Scientist: How does the starting nanobody sit on this bacterial ABM domain-containing protein?

Target: MPITRFIYITIDPADVDKAVDIWKKECGPLMIQQKGCISERLLRSRDAHEFISCSEWDSEADIEMYAHSDAHAEIVRHTRRLKGAKAEVKLYEAVT

Starting nanobody: EVQLVESGGGLVQAGGSLRLSCVASGIDISNHRLAWYRQPPGNERDWVATIKGSSTYYADSVKGRFTVSRDNAKNTLYLQMNSLEPEDTATYYCWDDNRWIWGQGTLVTVSS

Structure prediction before any mutation:
Amino acid sequence: MPITRFIYITIDPADVDKAVDIWKKECGPLMIQQKGCISERLLRSRDAHEFISCSEWDSEADIEMYAHSDAHAEIVRHTRRLKGAKAEVKLYEAVT
Amino acid sequence: EVQLVESGGGLVQAGGSLRLSCVASGIDISNHRLAWYRQPPGNERDWVATIKGSSTYYADSVKGRFTVSRDNAKNTLYLQMNSLEPEDTATYYCWDDNRWIWGQGTLVTVSS
């Protein structure tokens, strides 16, 4: 079952450019190389200091394999560079 | 206020055991992906163990020696560490992967 994974990320306004840079250079490239990752896109809110990481996956099992991989651990380490970042992870299945 | 608070760290001799606790407040962690990370002195924060639902996962360096578990009624994550080695010396952090929350850390020192 294909899964869309959203991470709703709220960050300190001072860290907006740093967050984009980290995602563009480090996090996105690692994620799209993972088995079952079809796409990854970081969306920046036009109105608030928040982002959405939107990724498409072949299955929830692939997300689980990614979540305990070295790649995921590296991405988690980068969150320390975004002090005060808050997130909410939600999984969706497409119905259309 | 949402917090993760670790406890149970300390000084222990090689071969010894410790049990770490991570108590969550302001958030229900029962359905979350939770992990332990550790940061050895002068190094990056490394993944140790993860629990989601009834599934558990371990880094190769700790497999067979460490056990991650949770008590949903107490909103608490645990790490049982057995057969401790000097290279296990680190500050141990709990991590909520659903909300990107770190605990403050608890120091574990394993003497030879």
């Amino acid at each position: 079952m294909p899964i869309t994974r959203f991470i709703y990320i709220t960050i300190d306004p001072a860290d907006v450019d740093k967050a984009v840079d980290i995602w563009k250079k480090e996090c996105g490239p690692l994620m799209i190389q993972q088995k079952g990752c079809i796409s990854e896109r970081l969306l920046r809110s036009r109105d608030a200091h928040e982002f959405i990481s939107c990724s498409e996956w072949d299955s929830e099992a692939d997300i689980e394999m990614y979540a305990h991989s070295d790649a995921h651990a590296e991405i988690v380490r980068h969150t320390r560079r975004l002090k005060g970042a808050k997130a909410e992870v939600k999984l969706y299945e497409a119905v259309t | 206020e949402v917090q993760l608070v670790e406890s149970g760290g300390g000084l222990v001799q090689a071969g010894g055991s410790l049990r770490l606790s991570c108590v969550a407040s302001g958030i229900d962690i029962s359905n979350h992906r939770l992990a332990w990370y550790r940061q050895p002195p002068g190094n990056e924060r490394d993944w140790v163990a993860t629990i989601k639902g009834s599934s558990t996962y371990y880094a190769d360096s700790v497999k067979g020696r460490f056990t991650v578990s949770r008590d949903n009624a107490k909103n608490t994550l645990y790490l049982q560490m057995n057969s401790l080695e000097p290279e296990d010396t680190a500050t141990y952090y709990c991590w909520d992967d659903n909300r990107w929350i770190w605990g403050q850390g608890t120091l574990v020192t394993v003497s030879s």

Colleague: Everything said here about structure and binding is computed, not measured. Numbering runs sequentially along each chain. The binder's CDR3 pairs backbone to backbone with the target strand carrying Ala87 and Val89, while CDR1, CDR2 and framework residues meet the helices from Glu60 to Arg80.

Scientist: Should I expect p.Arg33Tyr/p.Asp97Arg/p.Arg99Phe to leave binding intact, or change it?

Colleague: Expect a change, much for the worse, with no reliable pose. The originals give a salt bridge to target Glu64, a hydrogen bond to His72 and contacts with Ala87 and Glu88, respectively. No single replacement can be blamed.

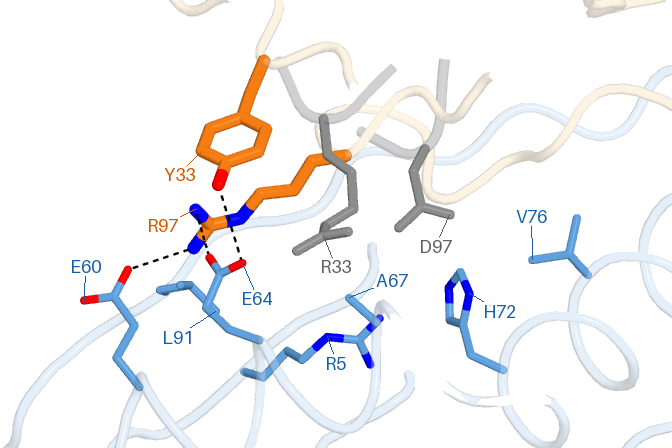
Replacements p.Arg33Tyr/p.Asp97Arg near target Glu64 and His72, with old side chains gray, new ones orange and target residues blue. Here and below, any dashes link polar atoms that lie close in one sampled model; the description keeps to bonds found in a majority of the models.

Scientist: Is p.Asp97Val better, worse or the same as the baseline?

Colleague: Far worse, by prediction, with no dependable pose. Valine cannot reproduce this CDR3 aspartate's hydrogen bond to target His72, which suggests the polar contact matters.

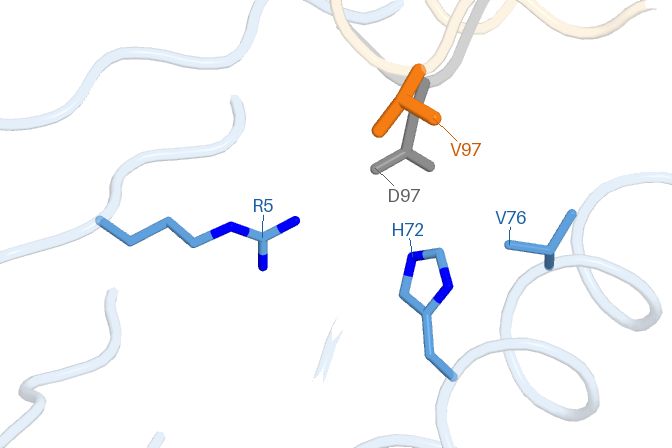
Replacement p.Asp97Val on the baseline pose, near target Arg5 and His72.

Scientist: After p.Arg33Ala/p.Trp95Asp/p.Asp97Val, does the binder attach better?

Colleague: No, the modelled attachment is far poorer and its position uncertain. The mutant gives up the bridge to target Glu64 and the tryptophan lying against Val76 and Thr79, but Val97 alone already does comparable harm.

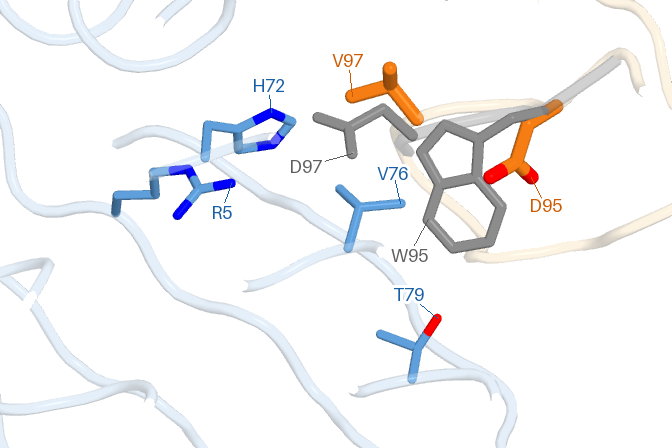
Replacements p.Trp95Asp/p.Asp97Val on the baseline pose, near target His72, Val76 and Thr79.

Scientist: Tell me whether p.Tyr57Phe affects binding.

Colleague: It seems to: predicted binding weakens. Both rings rest against target His68 from CDR2, so the contacts don't explain why losing the hydroxyl hurts.

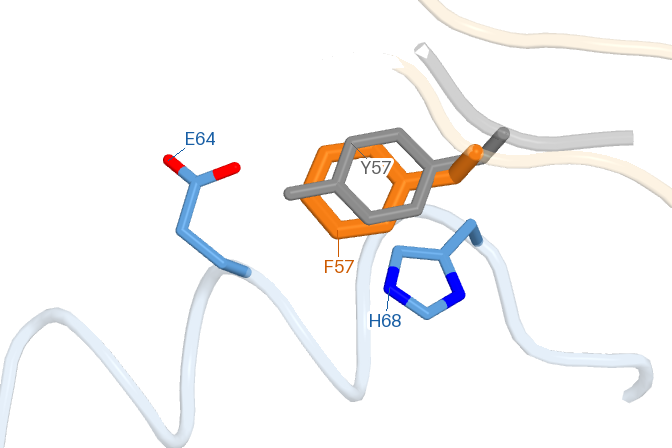
Replacement p.Tyr57Phe near target Glu64 and His68.

Scientist: Does the binder do better with p.Arg33Lys/p.Asn98Thr/p.Trp100Pro?

Colleague: No, it is computed to bind far worse, without a settled pose. Binder Asn98 pairs with target Val89, and Trp100 nestles among Ile7, Ile9, Trp23, Thr79 and Ala87. Proline could strip that packing and distort the backbone, though its effect isn't isolated.

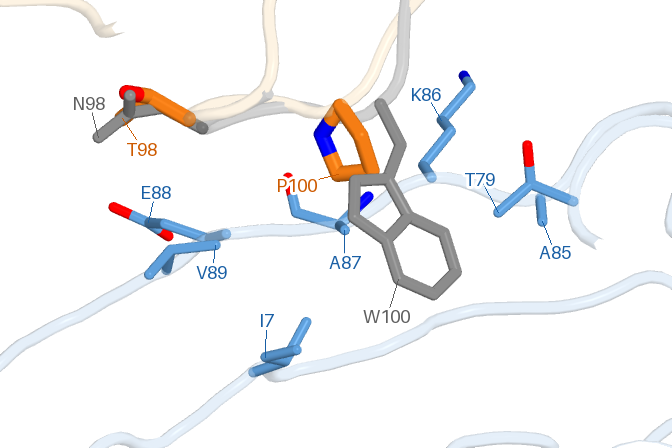
Replacements p.Asn98Thr/p.Trp100Pro on the baseline pose, near target Ile7, Ala87 and Val89.

Scientist: Should I expect p.Arg99Ala to change binding?

Colleague: Yes, expect it to be much worse, with no trustworthy pose. The arginine hydrogen-bonds to target Ala87's backbone and leans on Glu88. In this baseline, CDR3 may need that side-chain support.

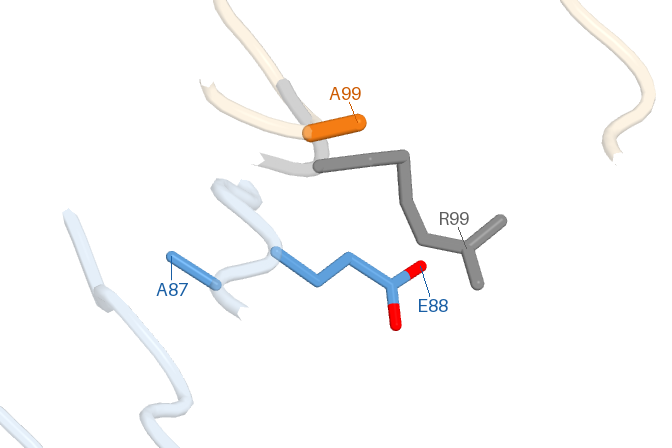
Replacement p.Arg99Ala near target Ala87 and Glu88.

Scientist: How does p.Arg33Glu/p.Trp95Asp/p.Asp97Gly compare with the baseline?

Colleague: It is predicted to be far worse and cannot be placed reliably. It brings like charge toward target Glu64, removes a ring from Val76 and drops the side chain bonding to His72. Any of these could contribute.

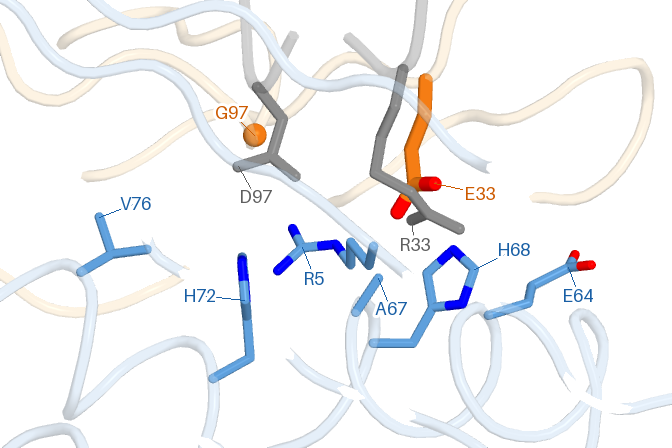
Replacements p.Arg33Glu/p.Asp97Gly near target Glu64 and His72.

Scientist: Does the binder attach better after p.Tyr57Pro?

Colleague: Yes, in the model it does, and this becomes the baseline. Proline leaves target His68 and only grazes Glu64, but the pose shifts. Binder Asn98 gains a hydrogen bond to target Val89, and Trp100 reaches Val76 and Arg80, while framework Tyr37 and Arg45 lose contacts, including a like-charge approach to Arg80. The benefit probably comes from this repositioning.

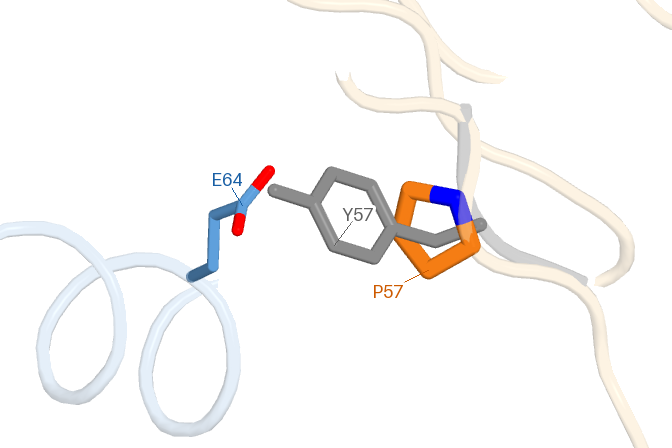
Replacement p.Tyr57Pro near target Glu64, with the old binder laid onto the new pose.

Scientist: Does p.Asp97Tyr affect binding?

Colleague: It seems to: computed binding weakens greatly and the pose becomes uncertain. Tyrosine can hydrogen-bond, but its bulky, neutral ring apparently cannot stand in for the short acid beside target His72.

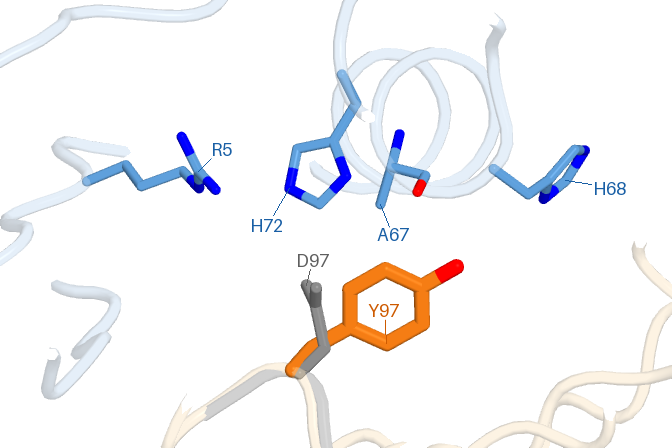
Replacement p.Asp97Tyr on the baseline pose, near target Arg5 and His72.

Scientist: Is binding better with p.Arg33Ser?

Colleague: No, far worse by prediction, with no firm placement. This CDR1 arginine only brushes target Glu64 and Ala67 in the baseline, so its contacts don't account for so large a loss.

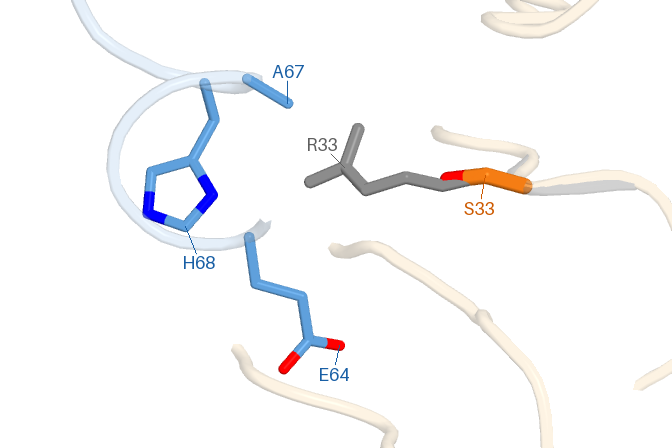
Replacement p.Arg33Ser on the baseline pose, near target Glu64 and Ala67.

Scientist: Would p.Arg99Glu leave binding intact?

Colleague: No, expect a large loss and no reliable pose. The arginine lies against target Glu88, where another acid would plausibly be repelled. Repulsion can't be the whole story at this position, since neutral alanine also hurts the starting design.

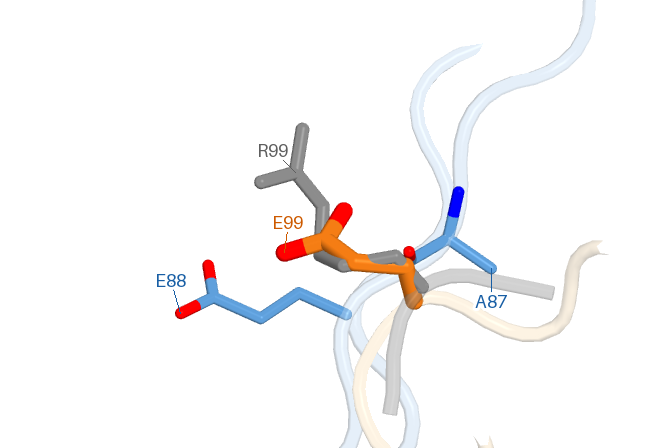
Replacement p.Arg99Glu near target Ala87 and Glu88.

Scientist: Is p.Arg33Tyr/p.Pro57Tyr/p.Arg99Lys better, worse or the same?

Colleague: Better, as modelled, so all three carry forward. Where their predecessors made only glancing contact, binder Tyr33 packs against target Glu64 and Ala67, and the restored Tyr57 hydrogen-bonds to Glu64 and touches His68. Lys99 keeps the packing on Glu88, adding a salt bridge there and backbone pairing with Ala87. The pose shifts again, restoring framework contacts with target Val76 and Arg77 but costing binder Lys52 its bridge to Glu60. The credit can't be divided.

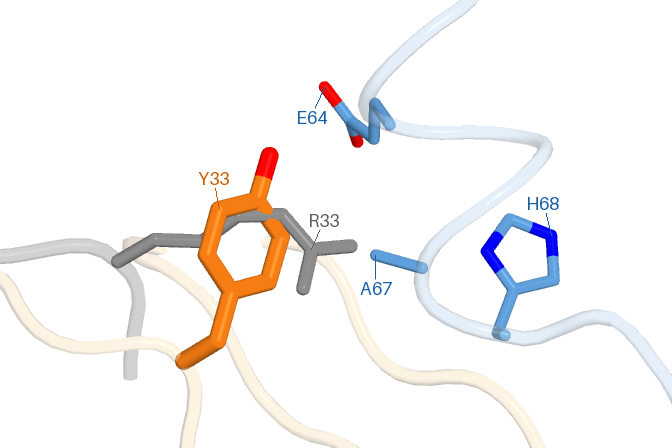
Replacement p.Arg33Tyr near target Glu64, Ala67 and His68.

Scientist: After p.Tyr33Phe, does it attach better?

Colleague: No, predicted binding is about as before, so tyrosine stays. Phenylalanine covers target Glu64 and Ala67 too, suggesting that the ring does the work here and the hydroxyl is dispensable.

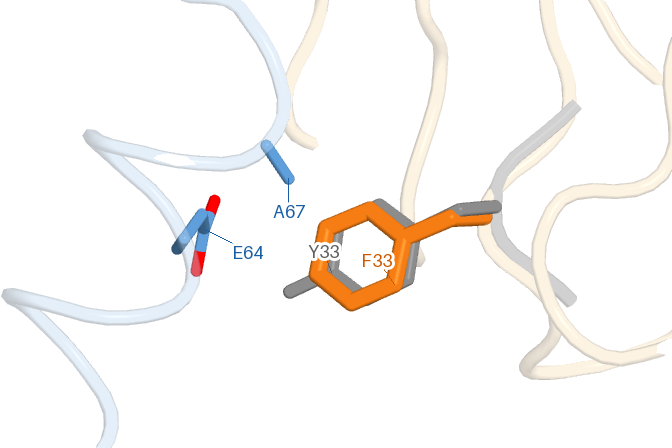
Replacement p.Tyr33Phe near target Glu64 and Ala67.

Scientist: Tell me whether p.Tyr57Asn affects binding.

Colleague: It seems to: modelled binding weakens. Asparagine touches target His68 and bonds to its backbone, but gives up Glu64. Binder Ser55 bonds to Glu64 instead and Thr50 meets His68, while Arg45 loses its bond to Arg77. In this pose, those substitutes apparently fall short of tyrosine's reach.

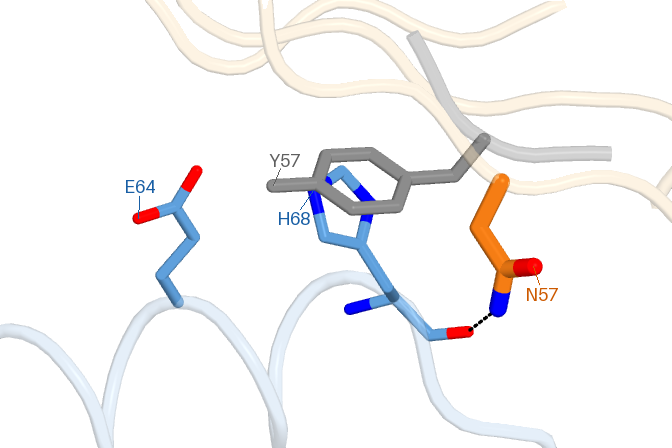
Replacement p.Tyr57Asn near target Glu64 and His68.

Scientist: Does it bind better with p.Tyr57Ser?

Colleague: No, the prediction is worse. Serine hydrogen-bonds to target His68, and binder Ser55 and Thr50 step in as with asparagine. This baseline seems to prefer one ring spanning target Glu64 and His68.

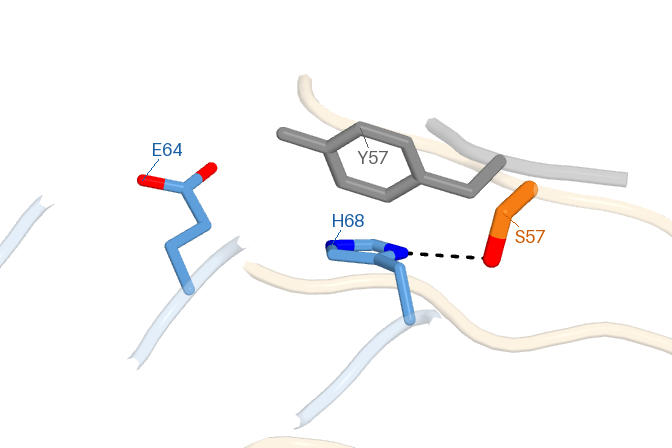
Replacement p.Tyr57Ser near target Glu64 and His68.

Scientist: Should I expect p.Lys52His to change binding?

Colleague: Yes, for the better by prediction, making it the baseline. The CDR2 lysine has no lasting contact, whereas histidine packs against target Glu64 and hydrogen-bonds to it. Binder Tyr33 also bonds to Glu64, and Asp97 gains a salt bridge to target Arg5, though binder Glu44 loses one to Arg80. A compact ring may fit here better than a flexible chain.

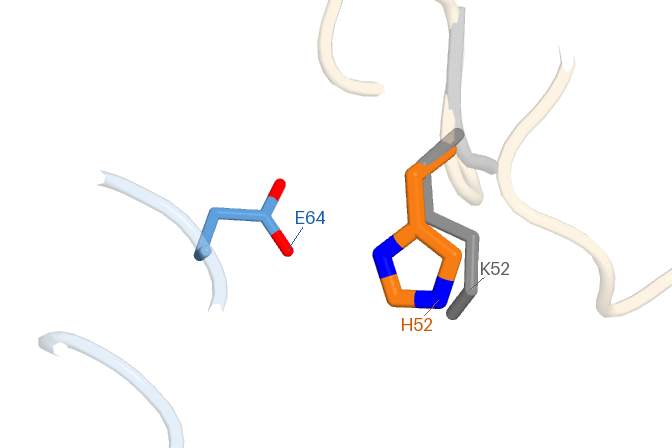
Replacement p.Lys52His beside target Glu64.

Scientist: Is p.Lys99Ala better, worse or the same?

Colleague: About the same, as computed, so lysine stays. Backbone pairing with target Ala87 survives, though the Glu88 contacts and binder Asp97's bridge to Arg5 go. Alanine is very costly here in the starting design, so improved contacts elsewhere may now be holding the pose.

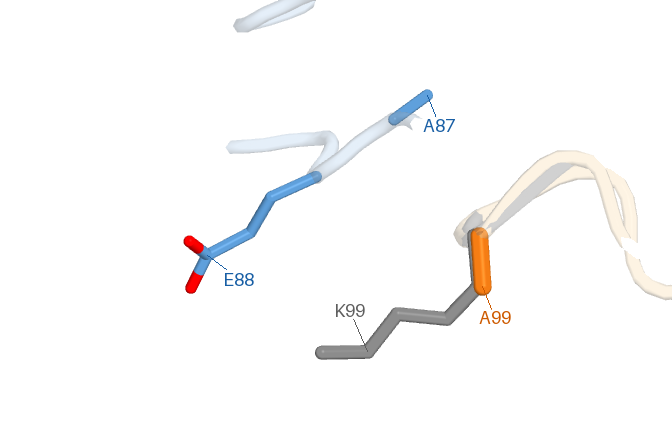
Replacement p.Lys99Ala near target Ala87 and Glu88.

Scientist: Does it attach better after p.His52Ile?

Colleague: No, modelled binding is about as before, and histidine stays. Isoleucine still packs against target Glu64, although the hydrogen bonds to it from binder positions 52 and 33 disappear. The bridge to target Arg5 goes and the one to Arg80 returns. Packing may matter more than hydrogen bonding at position 52.

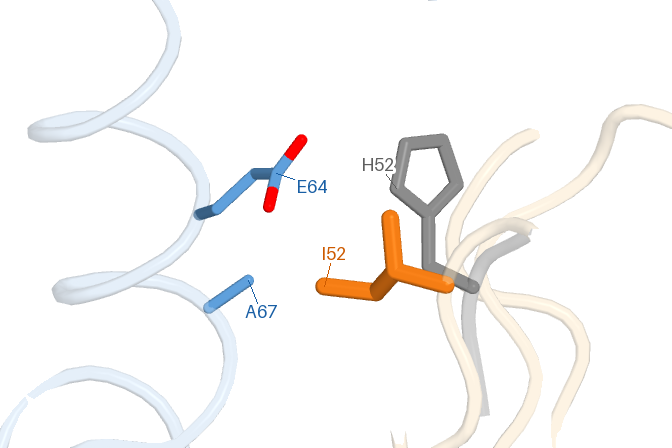
Replacement p.His52Ile near target Glu64 and Ala67.

Scientist: Does p.Thr50Ile/p.Ser55Phe/p.Asp97Trp affect binding?

Colleague: It seems to: predicted binding weakens sharply, leaving no dependable pose. Binder Thr50 and Ser55 only skim the target around Glu64 to His68, whereas Asp97 engages both Arg5 and His72. Losing the aspartate is the likeliest cause given the other mutants, but crowding in CDR2 could contribute.

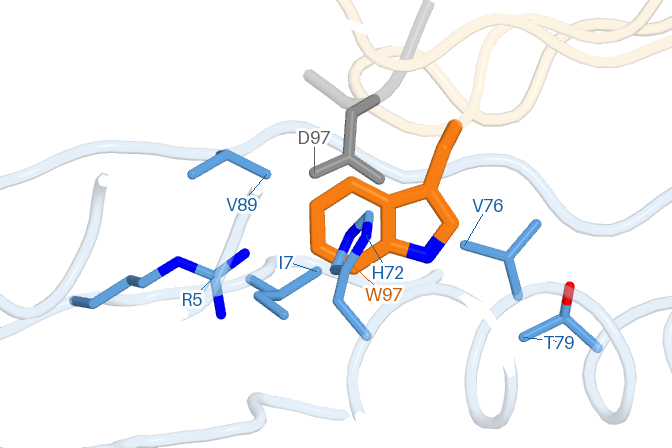
Replacement p.Asp97Trp near target Arg5, His72 and Val76.

Scientist: Which design comes out best overall?

Colleague: The one carrying p.Arg33Tyr/p.Lys52His/p.Arg99Lys, predicted to bind far better than the start, with a confidently modelled interface.

Its sequence: EVQLVESGGGLVQAGGSLRLSCVASGIDISNHYLAWYRQPPGNERDWVATIHGSSTYYADSVKGRFTVSRDNAKNTLYLQMNSLEPEDTATYYCWDDNKWIWGQGTLVTVSS

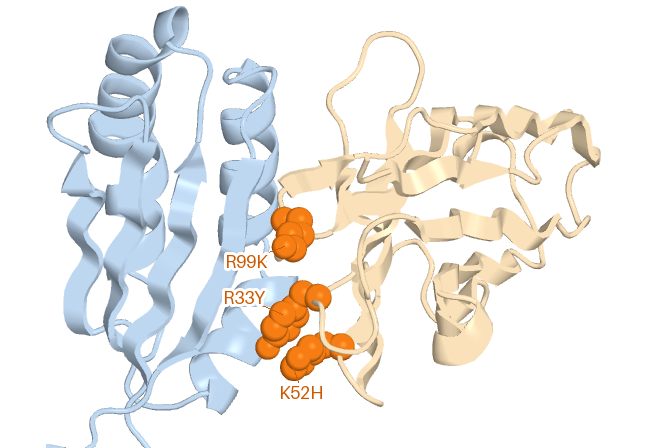
The final complex, with the target pale blue, the binder pale orange and side chains that differ from the start as orange spheres.

Scientist: So what does this target want from a binder?

Colleague: The predictions favor a CDR3 paired with target Ala87 and Val89, with a short acid at binder position 97 facing Arg5 and His72. Around target Glu64, they favor an aromatic ring at binder position 33, histidine or isoleucine at 52 and, in the final pose, tyrosine at 57. Lysine suits 99, although alanine is tolerated in the final design. Binder Trp95, Trp100 and Trp102 cover the largely hydrophobic surface around target Ile7, Ile9 and Val76, but none is tested alone.

The predictions argue against replacing binder Asp97, putting an acid at 99 beside target Glu88, or using serine at 33 or a small polar residue at 57. They also show that a replacement's effect can depend on the rest of the binder, so each needs rechecking when the pose moves.